# Editing a minibinder against a Streptomyces immunity protein

The target is immunity protein 35 of a Streptomyces polymorphic toxin system: MKYASTEAVTRALCAVAAEHRQVVTSEEHVIGADQVSRRTGDPMLTATDPDDSLPHEAWLEFGPQPSVNATVYPDGDVKLTVDGVEFSQVPWEDAPAFLQSVYEGLAWVEGRVFPPRRSLVVPVPGDRTYREKIFTRLPLTPWLWNRAR

The starting design is a 65-residue minibinder: HDAVFAFRAGENYTFRYRFPSEAIDPRHIEYVIRKIEEFLRANPDSESAQRALEEARAFLARRLQ

A model of the two together, with the target as the first chain:
């Protein structure tokens, strides 16, 4: 288990963004909204993560190219949206490496002329890849277009 | 609708803690105070974090009465 909390994953994602000179435009920690926090909302029965942080949901925005949104869930998943392409079940352990692959230009767009569909593919160390359909009828964003080459 | 404690965390972004419920657990406010204090130890010149800390402490005090 590489990351012990929402706080740790959030710090790792921000560190990746900083290393690639991306602009962090928003960081928001929502305390008391998730099911884990609500079940342990009694002051006498507070559950904490192994690093003594309170389990919670965090929202991050990075940009502008690509535009990245991340929702870090306290139950071990991150939802990452890259230029509108949503990857909804990225484990904490993969999320920083996922983002690093995006910023290092390792992601690519695969597409077929027939049937016409495109997907964004993001490789992560350990022989894992994440693939999601690009649901747009408009031209690809400039960043996505560069991944299609 | 929510209690929000916000401060500048860098040249280009606002850091926020948001409590989405009227029935706010004092332990959650204490956690946020600790995190702002940690930020201030690393960023002692942050006037906005100092104000956010004062606001969070006042908020906690009202809830404990």
């Amino acid at each position: 288990m590489k990351y012990a909390s929402t706080e740790a994953v959030t710090r790792a994602l921000c560190a990746v963004a900083a290393e690639h000179r991306q602009v962090v435009t928003s960081e928001e920690h929502v305390i008391g909204a998730d099911q884990v926090s609500r079940r342990t909302g009694d002051p006498m029965l507070t559950a904490t993560d192994p690093d003594d942080s309170l389990p919670h949901e965090a929202w991050l925005e990075f940009g502008p190219q690509p535009s990245v949104n991340a929702t870090v869930y306290p139950d071990g998943d991150v939802k990452l949206t890259v230029d509108g392409v949503e990857f909804s079940q990225v484990p904490w352990e993969d999320a920083p490496a996922f983002l690093q692959s995006v910023y290092e230009g390792l992601a690519w767009v695969e597409g077929r002329v027939f049937p016409p569909r495109r997907s964004l593919v993001v490789p992560v160390p350990g022989d894992r890849t994440y693939r999601e359909k690009i649901f747009t009828r408009l031209p690809l964003t400039p960043w996505l277009w560069n991944r299609a080459r | 609708h929510d209690a929000v404690f916000a401060f500048r965390a860098g040249e280009n972004y606002t850091f926020r803690y948001r409590f989405p419920s009227e029935a706010i657990d004092p332990r959650h406010i204490e956690y946020v105070i600790r995190k702002i204090e940690e930020f201030l130890r690393a960023n002692p010149d942050s006037e906005s974090a100092q104000r956010a800390l004062e606001e969070a402490r006042a908020f906690l005090a009202r809830r404990l009465q």

The site centres on a target strand running from Val23 to Ile31, which pairs with the binder's second strand. Nearby, the binder's helix meets target Glu7, Pro43, Ser53 and Leu54. Every structure and binding outcome here comes from computation, not experiment. Each round edits the running best, initially the starting design, and its edits carry forward only if the variant ranks better.

## The paired strand and the neighbouring helix

Round 1. Binder Arg18 forms a salt bridge with target Glu28, touches Val30 and makes backbone hydrogen bonds with His29 and Ile31. What follows from changing Arg18 to Pro?

Prediction: The variant ranks worse and cannot be placed reliably on the target. Proline lacks a backbone NH and fits strands poorly, so it probably disrupts the pairing.

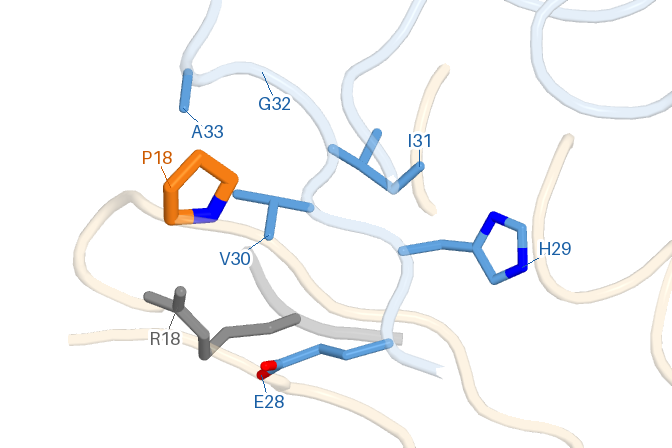
Arg18 to Pro, overlaid on the earlier pose, with the old side chain gray, the new one orange and target Glu28 through Ala33 blue. In every panel, a dashed line is a polar contact in that particular model; the text goes by what most predictions agree on, which may be fewer bonds.

Round 2. On the binder's helix, His28 rests against target Ile31 and Leu54. How does His28 to Phe fare?

Prediction: The ranking is about level, so histidine stays. Phenylalanine keeps those contacts and also reaches target Gly32 and Gln35, suggesting that either ring covers this patch adequately.

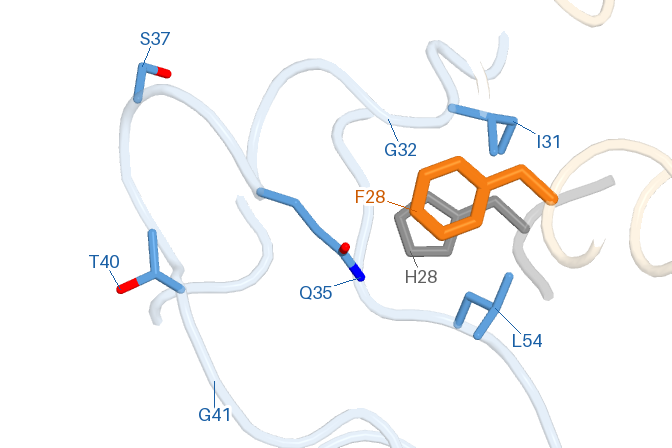
His28 to Phe, near target Ile31, Gly32, Gln35 and Leu54.

Round 3. Binder Tyr13 touches target Val24, Thr25 and Glu27, hydrogen bonding to the last, while binder Asp25 has no steady partner. What happens with Tyr13 to His and Asp25 to Asn together?

Prediction: The pair ranks far better and becomes the running best. His13 retains target Val24 and the Glu27 bond, and Asn25 grazes target Gly41. Binder Thr14 and His28 gain hydrogen bonds to the target's Thr25 backbone and Thr40, respectively. A smaller ring may fit better, and losing a negative charge may suit this acidic target, but neither edit can be credited alone.

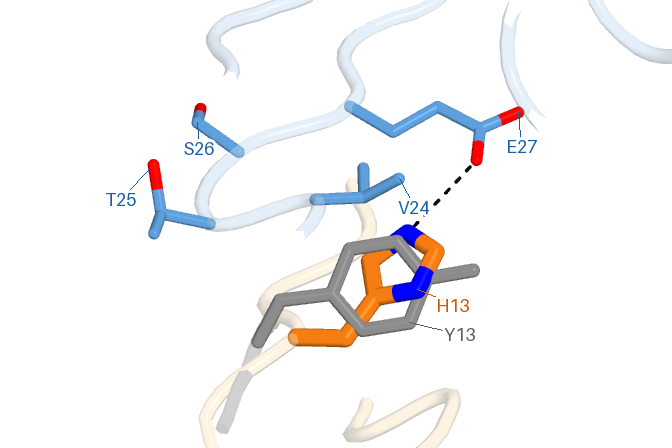
Tyr13 to His, beside target Val24 through Glu27.

Round 4. Binder His13 now lies against target Val24 and bonds to Glu27. What does His13 to Gly do?

Prediction: It comes out far behind. Glycine makes no lasting contact, and binder Thr14 loses its new bond. Removing the side chain probably leaves this end of the strand poorly anchored.

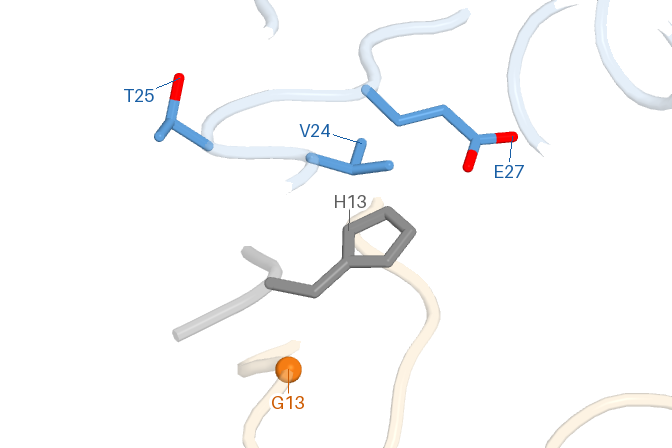
His13 to Gly, with target Val24, Thr25 and Glu27.

## The middle of the strand and the flanking loops

Round 5. Binder Arg16 hydrogen bonds to target Ser26, touches Glu28 and pairs with the backbone of Glu27 and His29. Binder Lys35 only brushes target Glu7. How do Arg16 to Lys and Lys35 to Val fare together?

Prediction: The variant ranks worse. Lys16 preserves the pairing and packing but loses the bond to target Ser26, while Val35 stays marginal. Lysine may be a poor substitute for arginine's branched hydrogen-bonding tip, though either edit could be responsible.

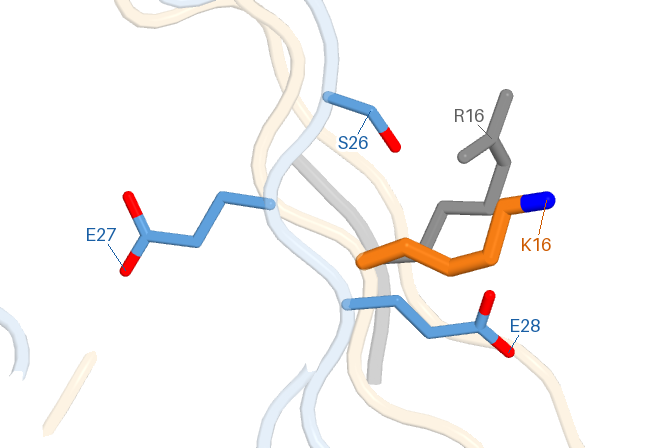
Arg16 to Lys, facing target Ser26, Glu27 and Glu28.

Round 6. Binder Asn12 skims target Val23 through Thr25, and binder Phe15 lies on target Glu27 and His29. What about Asn12 to Ser with Phe15 to Tyr?

Prediction: This pair comes out behind. Ser12 remains peripheral, while Tyr15 bonds to target Arg11 and keeps Glu27 but leaves His29. Binder Thr14 loses its bonds to target Thr25. The added hydroxyl may pull the ring aside, but its effect is not isolated.

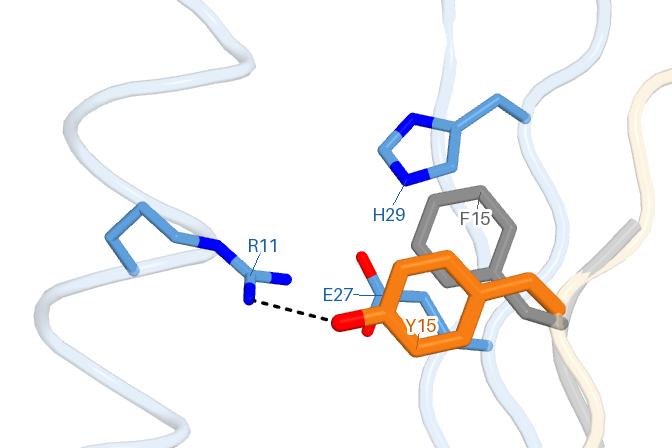
Phe15 to Tyr, among target Arg11, Glu27 and His29.

Round 7. Binder Arg18 lies across target Glu28 and Val30, with a salt bridge to the former. How does Arg18 to Phe compare?

Prediction: Phenylalanine ranks worse. Its packing and backbone pairing persist, but the salt bridge goes, as do the bonds from binder Thr14 to target Thr25. The bulky ring apparently fits too poorly to make up for what arginine offers.

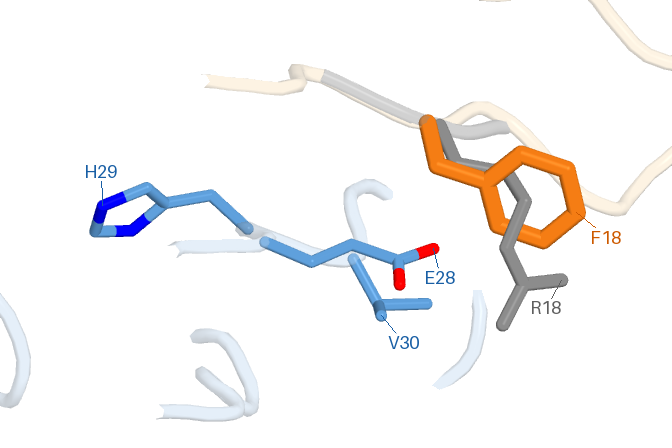
Arg18 to Phe, opposite target Glu28, His29 and Val30.

Round 8. In the loop before the binder's helix, Asn25 just reaches target Gly41. What is the effect of Asn25 to Thr?

Prediction: The design falls behind the running best. Thr25 and binder Arg27 both settle against target Gly41, while binder Thr14 loses a bond to target Thr25. The local contacts do not explain the drop.

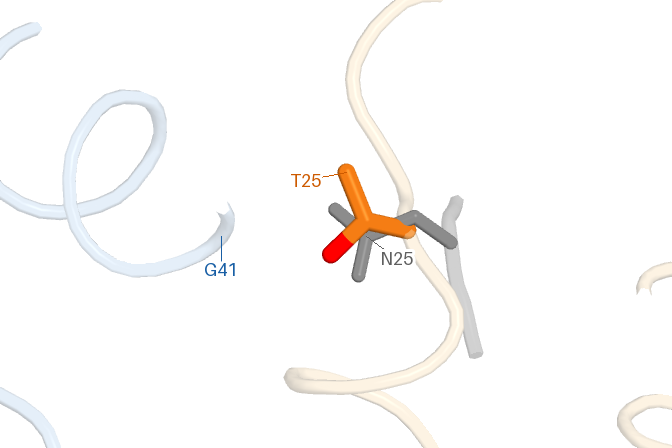
Asn25 to Thr, next to target Gly41.

Round 9. Binder Tyr17 leans on target His29. Where does Tyr17 to Glu rank?

Prediction: It ranks far worse, and no dependable bound arrangement emerges. The likely costs are the loss of aromatic packing and a new negative charge near an already acidic surface.

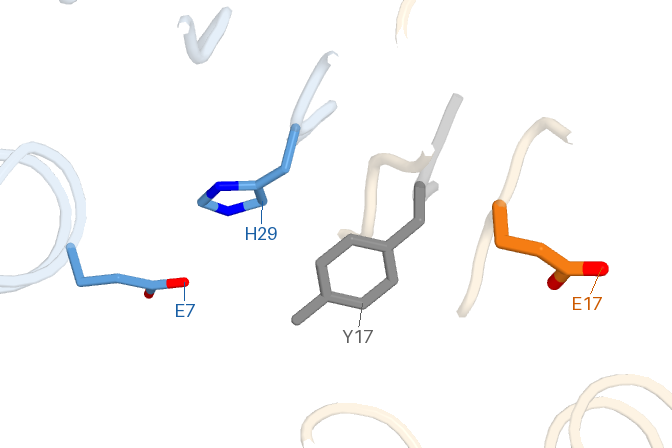
Tyr17 to Glu, overlaid on the earlier pose with target Glu7 and His29.

Round 10. Binder Arg18 still covers target Val30 and forms its salt bridge with Glu28. What happens with Arg18 to Ile?

Prediction: Isoleucine comes out ahead and joins the running best. It keeps the packing on both residues and the backbone bonds, without the salt bridge. Its beta-branched side chain favors strand geometry, which may explain why it differs from phenylalanine and proline.

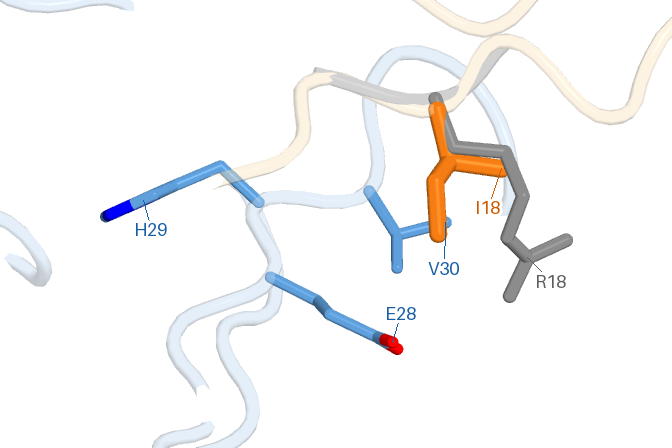
Arg18 to Ile, opposite target Glu28, His29 and Val30.

Round 11. Binder Asn12 lightly meets target Val23 through Thr25, while binder Phe15 covers target Glu27 and His29. How do Asn12 to Trp and Phe15 to Asn fare?

Prediction: Together they rank far worse. The binder shifts, neither new residue holds a steady contact, and binder Asn25 leaves target Gly41. Lost packing at position 15, added bulk at position 12, or both could be the cause.

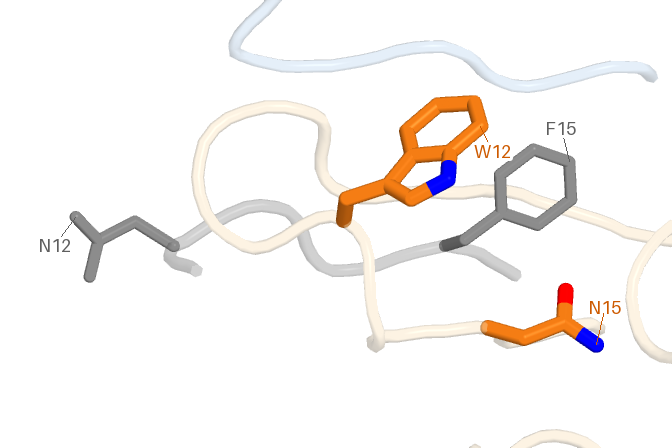
Phe15 to Asn and Asn12 to Trp, with the old binder overlaid on the new pose.

Round 12. Binder Phe19 sits against target Ile31. What follows from Phe19 to Asp?

Prediction: The variant comes out far behind, with no trustworthy placement on the target. A short, charged side chain is presumably a poor partner for the nonpolar isoleucine.

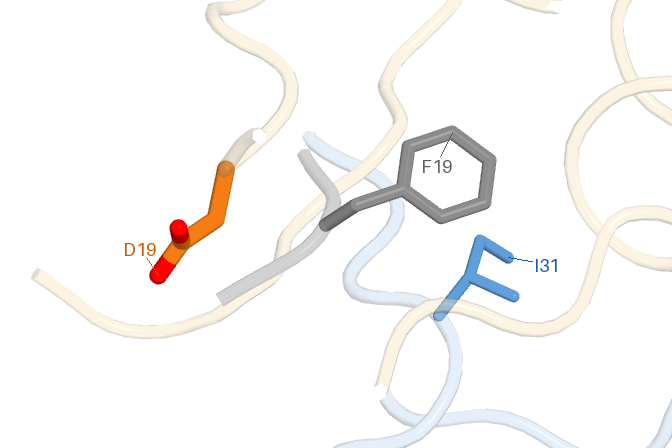
Phe19 to Asp, overlaid on the earlier pose beside target Ile31.

Round 13. In the running best, binder Asn25 now touches target Gly41 and hydrogen bonds to its backbone. How does Asn25 to His compare?

Prediction: Histidine ranks far worse. It keeps both interactions, although binder Thr14 loses a bond to target Thr25. The ring may suit the loop less well, but the contacts give no clear explanation.

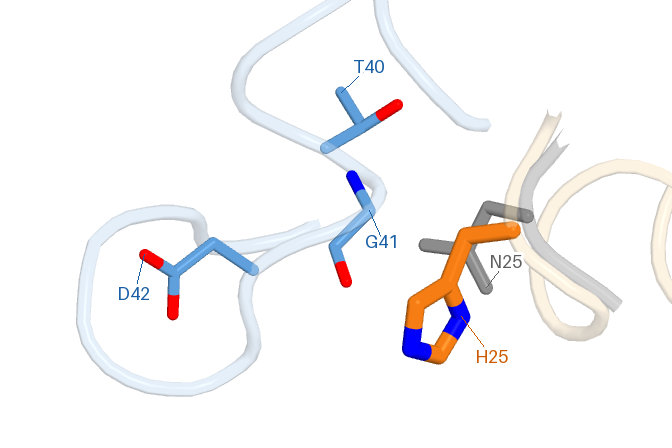
Asn25 to His, near target Thr40, Gly41 and Asp42.

## The surface around target Glu27

Round 14. Binder His13 contacts target Val24 and Glu27, with a hydrogen bond to the latter. What does His13 to Ile do?

Prediction: It falls far behind. Ile13 touches only target Val24, and binder Phe15 slips off target His29. Nonpolar contact alone seems unable to replace a polar ring that engages the glutamate.

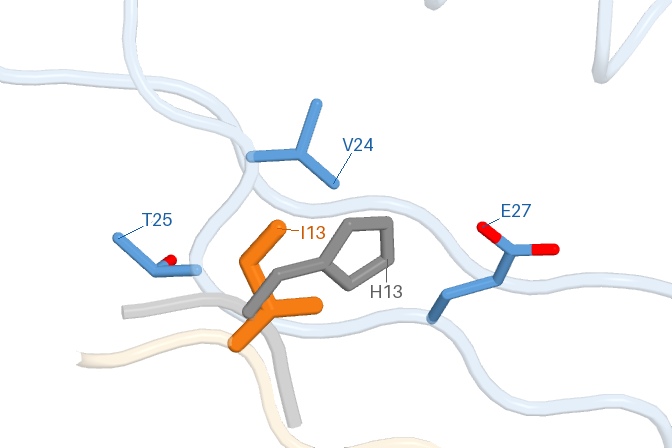
His13 to Ile, with target Val24, Thr25 and Glu27.

Round 15. Binder His13 has the same target partners, Val24 and Glu27. How does His13 to Gly fare now that the binder carries Ile18?

Prediction: Again it ranks far worse. Gly13 has no stable partner, and binder Thr14 loses its bonds to target Thr25. The gain farther along the strand apparently cannot compensate for this missing side chain.

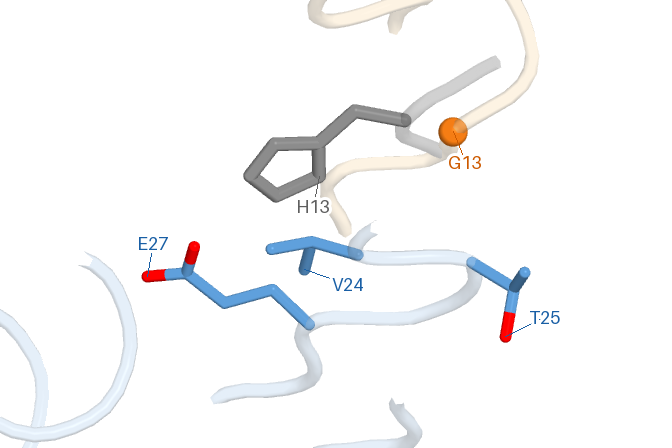
His13 to Gly, beside target Val24, Thr25 and Glu27.

Round 16. Binder Arg16 pairs with the target strand and now forms a salt bridge with its Glu28, while binder Arg27 grazes target Thr46. What about Arg16 to His with Arg27 to Pro?

Prediction: The pair comes out far behind. His16 keeps the pairing and packing but not the salt bridge, and Pro27 brushes target Pro43 and Leu54. Lost positive charge and a proline in the helix are both plausible causes, and this variant cannot separate them.

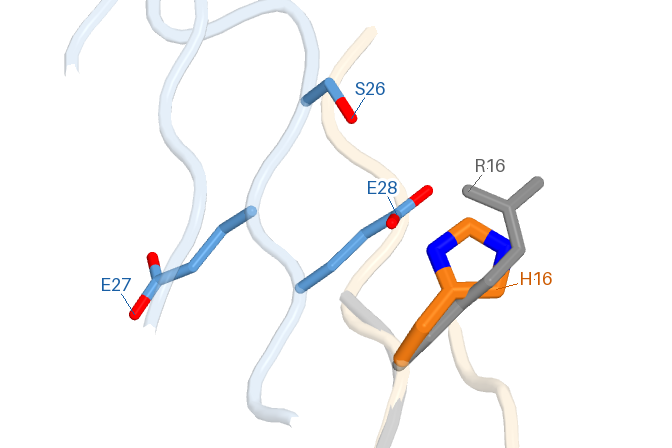
Arg16 to His, facing target Ser26, Glu27 and Glu28.

Round 17. Binder Phe15 still rests on target Glu27 and His29. Where does Phe15 to Thr rank?

Prediction: Threonine ranks better and is carried forward. It touches and hydrogen bonds to target Glu27, while binder Tyr17 gains a bond to target Glu7. A compact, strand-favoring polar residue may fit here in a way that tyrosine and asparagine do not. Binder Thr14 and Asn25 lose their bonds to target Thr25 and Gly41, so those bonds appear dispensable.

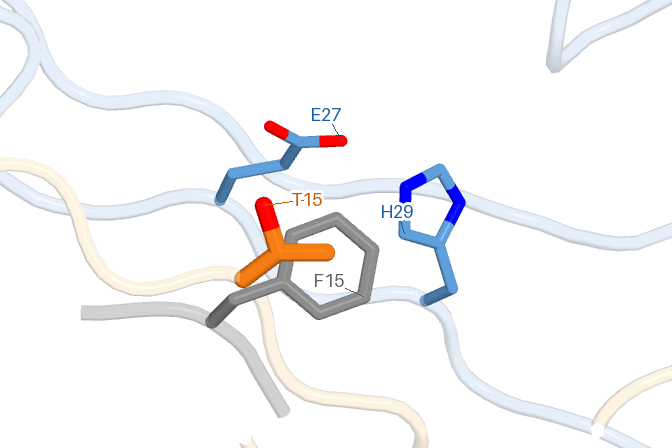
Phe15 to Thr, next to target Glu27 and His29.

## The surface around target Glu7

Round 18. Binder Tyr17 and Tyr31 both hydrogen bond to target Glu7. The first also touches target His29 and Ile31, and the second target Ser53 and Leu54. What happens with Tyr17 to Phe and Tyr31 to Ala?

Prediction: The variant ranks far worse. Phe17 keeps its packing, Ala31 reaches only target Leu54, and both hydrogen bonds vanish. A new salt bridge from binder Lys35 to target Glu7 does not make up the difference. The lost hydroxyls, the lost ring or both may matter.

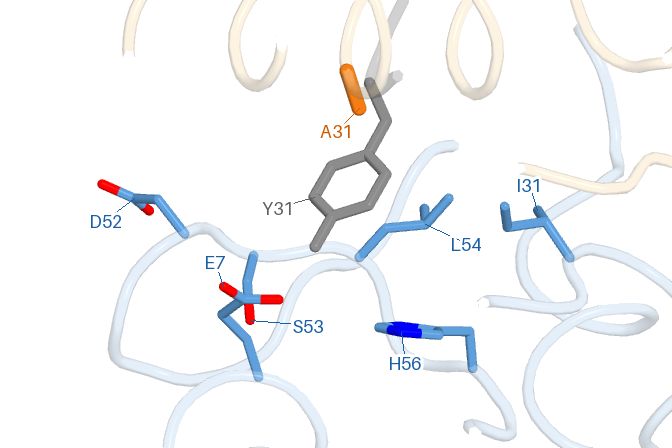
Tyr31 to Ala, among target Glu7, Ile31, Ser53 and Leu54.

## The whole interface

The overall best is the design from round 17, which ranks far better than the start and has a confidently predicted interface. It carries Tyr13 to His, Phe15 to Thr, Arg18 to Ile and Asp25 to Asn.

Its sequence is: HDAVFAFRAGENHTTRYIFPSEAINPRHIEYVIRKIEEFLRANPDSESAQRALEEARAFLARRLQ

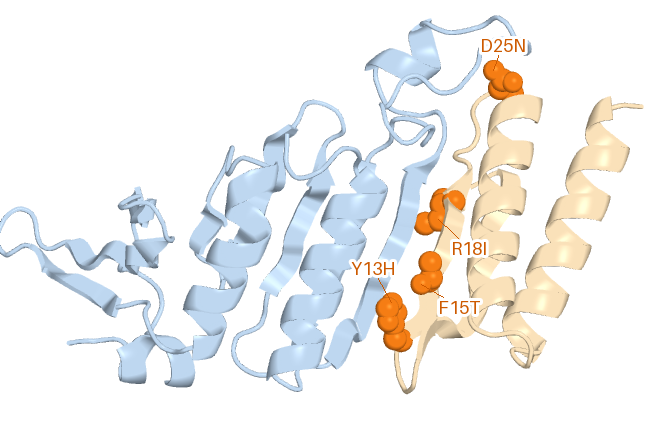
The final complex, with the target pale blue, the binder pale orange and side chains that differ from the start as orange spheres.

The predictions favor a binder strand whose positions 16 and 18 pair with the backbone of target Glu27, His29 and Ile31. Near target Glu27 they favor polar side chains that both pack and hydrogen bond: histidine at binder position 13 and threonine at 15. Farther along, they prefer isoleucine at 18 and aromatic rings at 17 and 19, which together cover target His29 and Ile31. Asparagine is preferred at loop position 25, for unclear reasons. Binder Arg16 and Tyr31 look worth keeping, though that evidence comes from paired edits, while position 28 accepts histidine or phenylalanine.

In the binder, the predictions disfavor proline or phenylalanine at 18, acidic residues at 17 or 19, glycine or isoleucine at 13, and threonine or histidine at 25.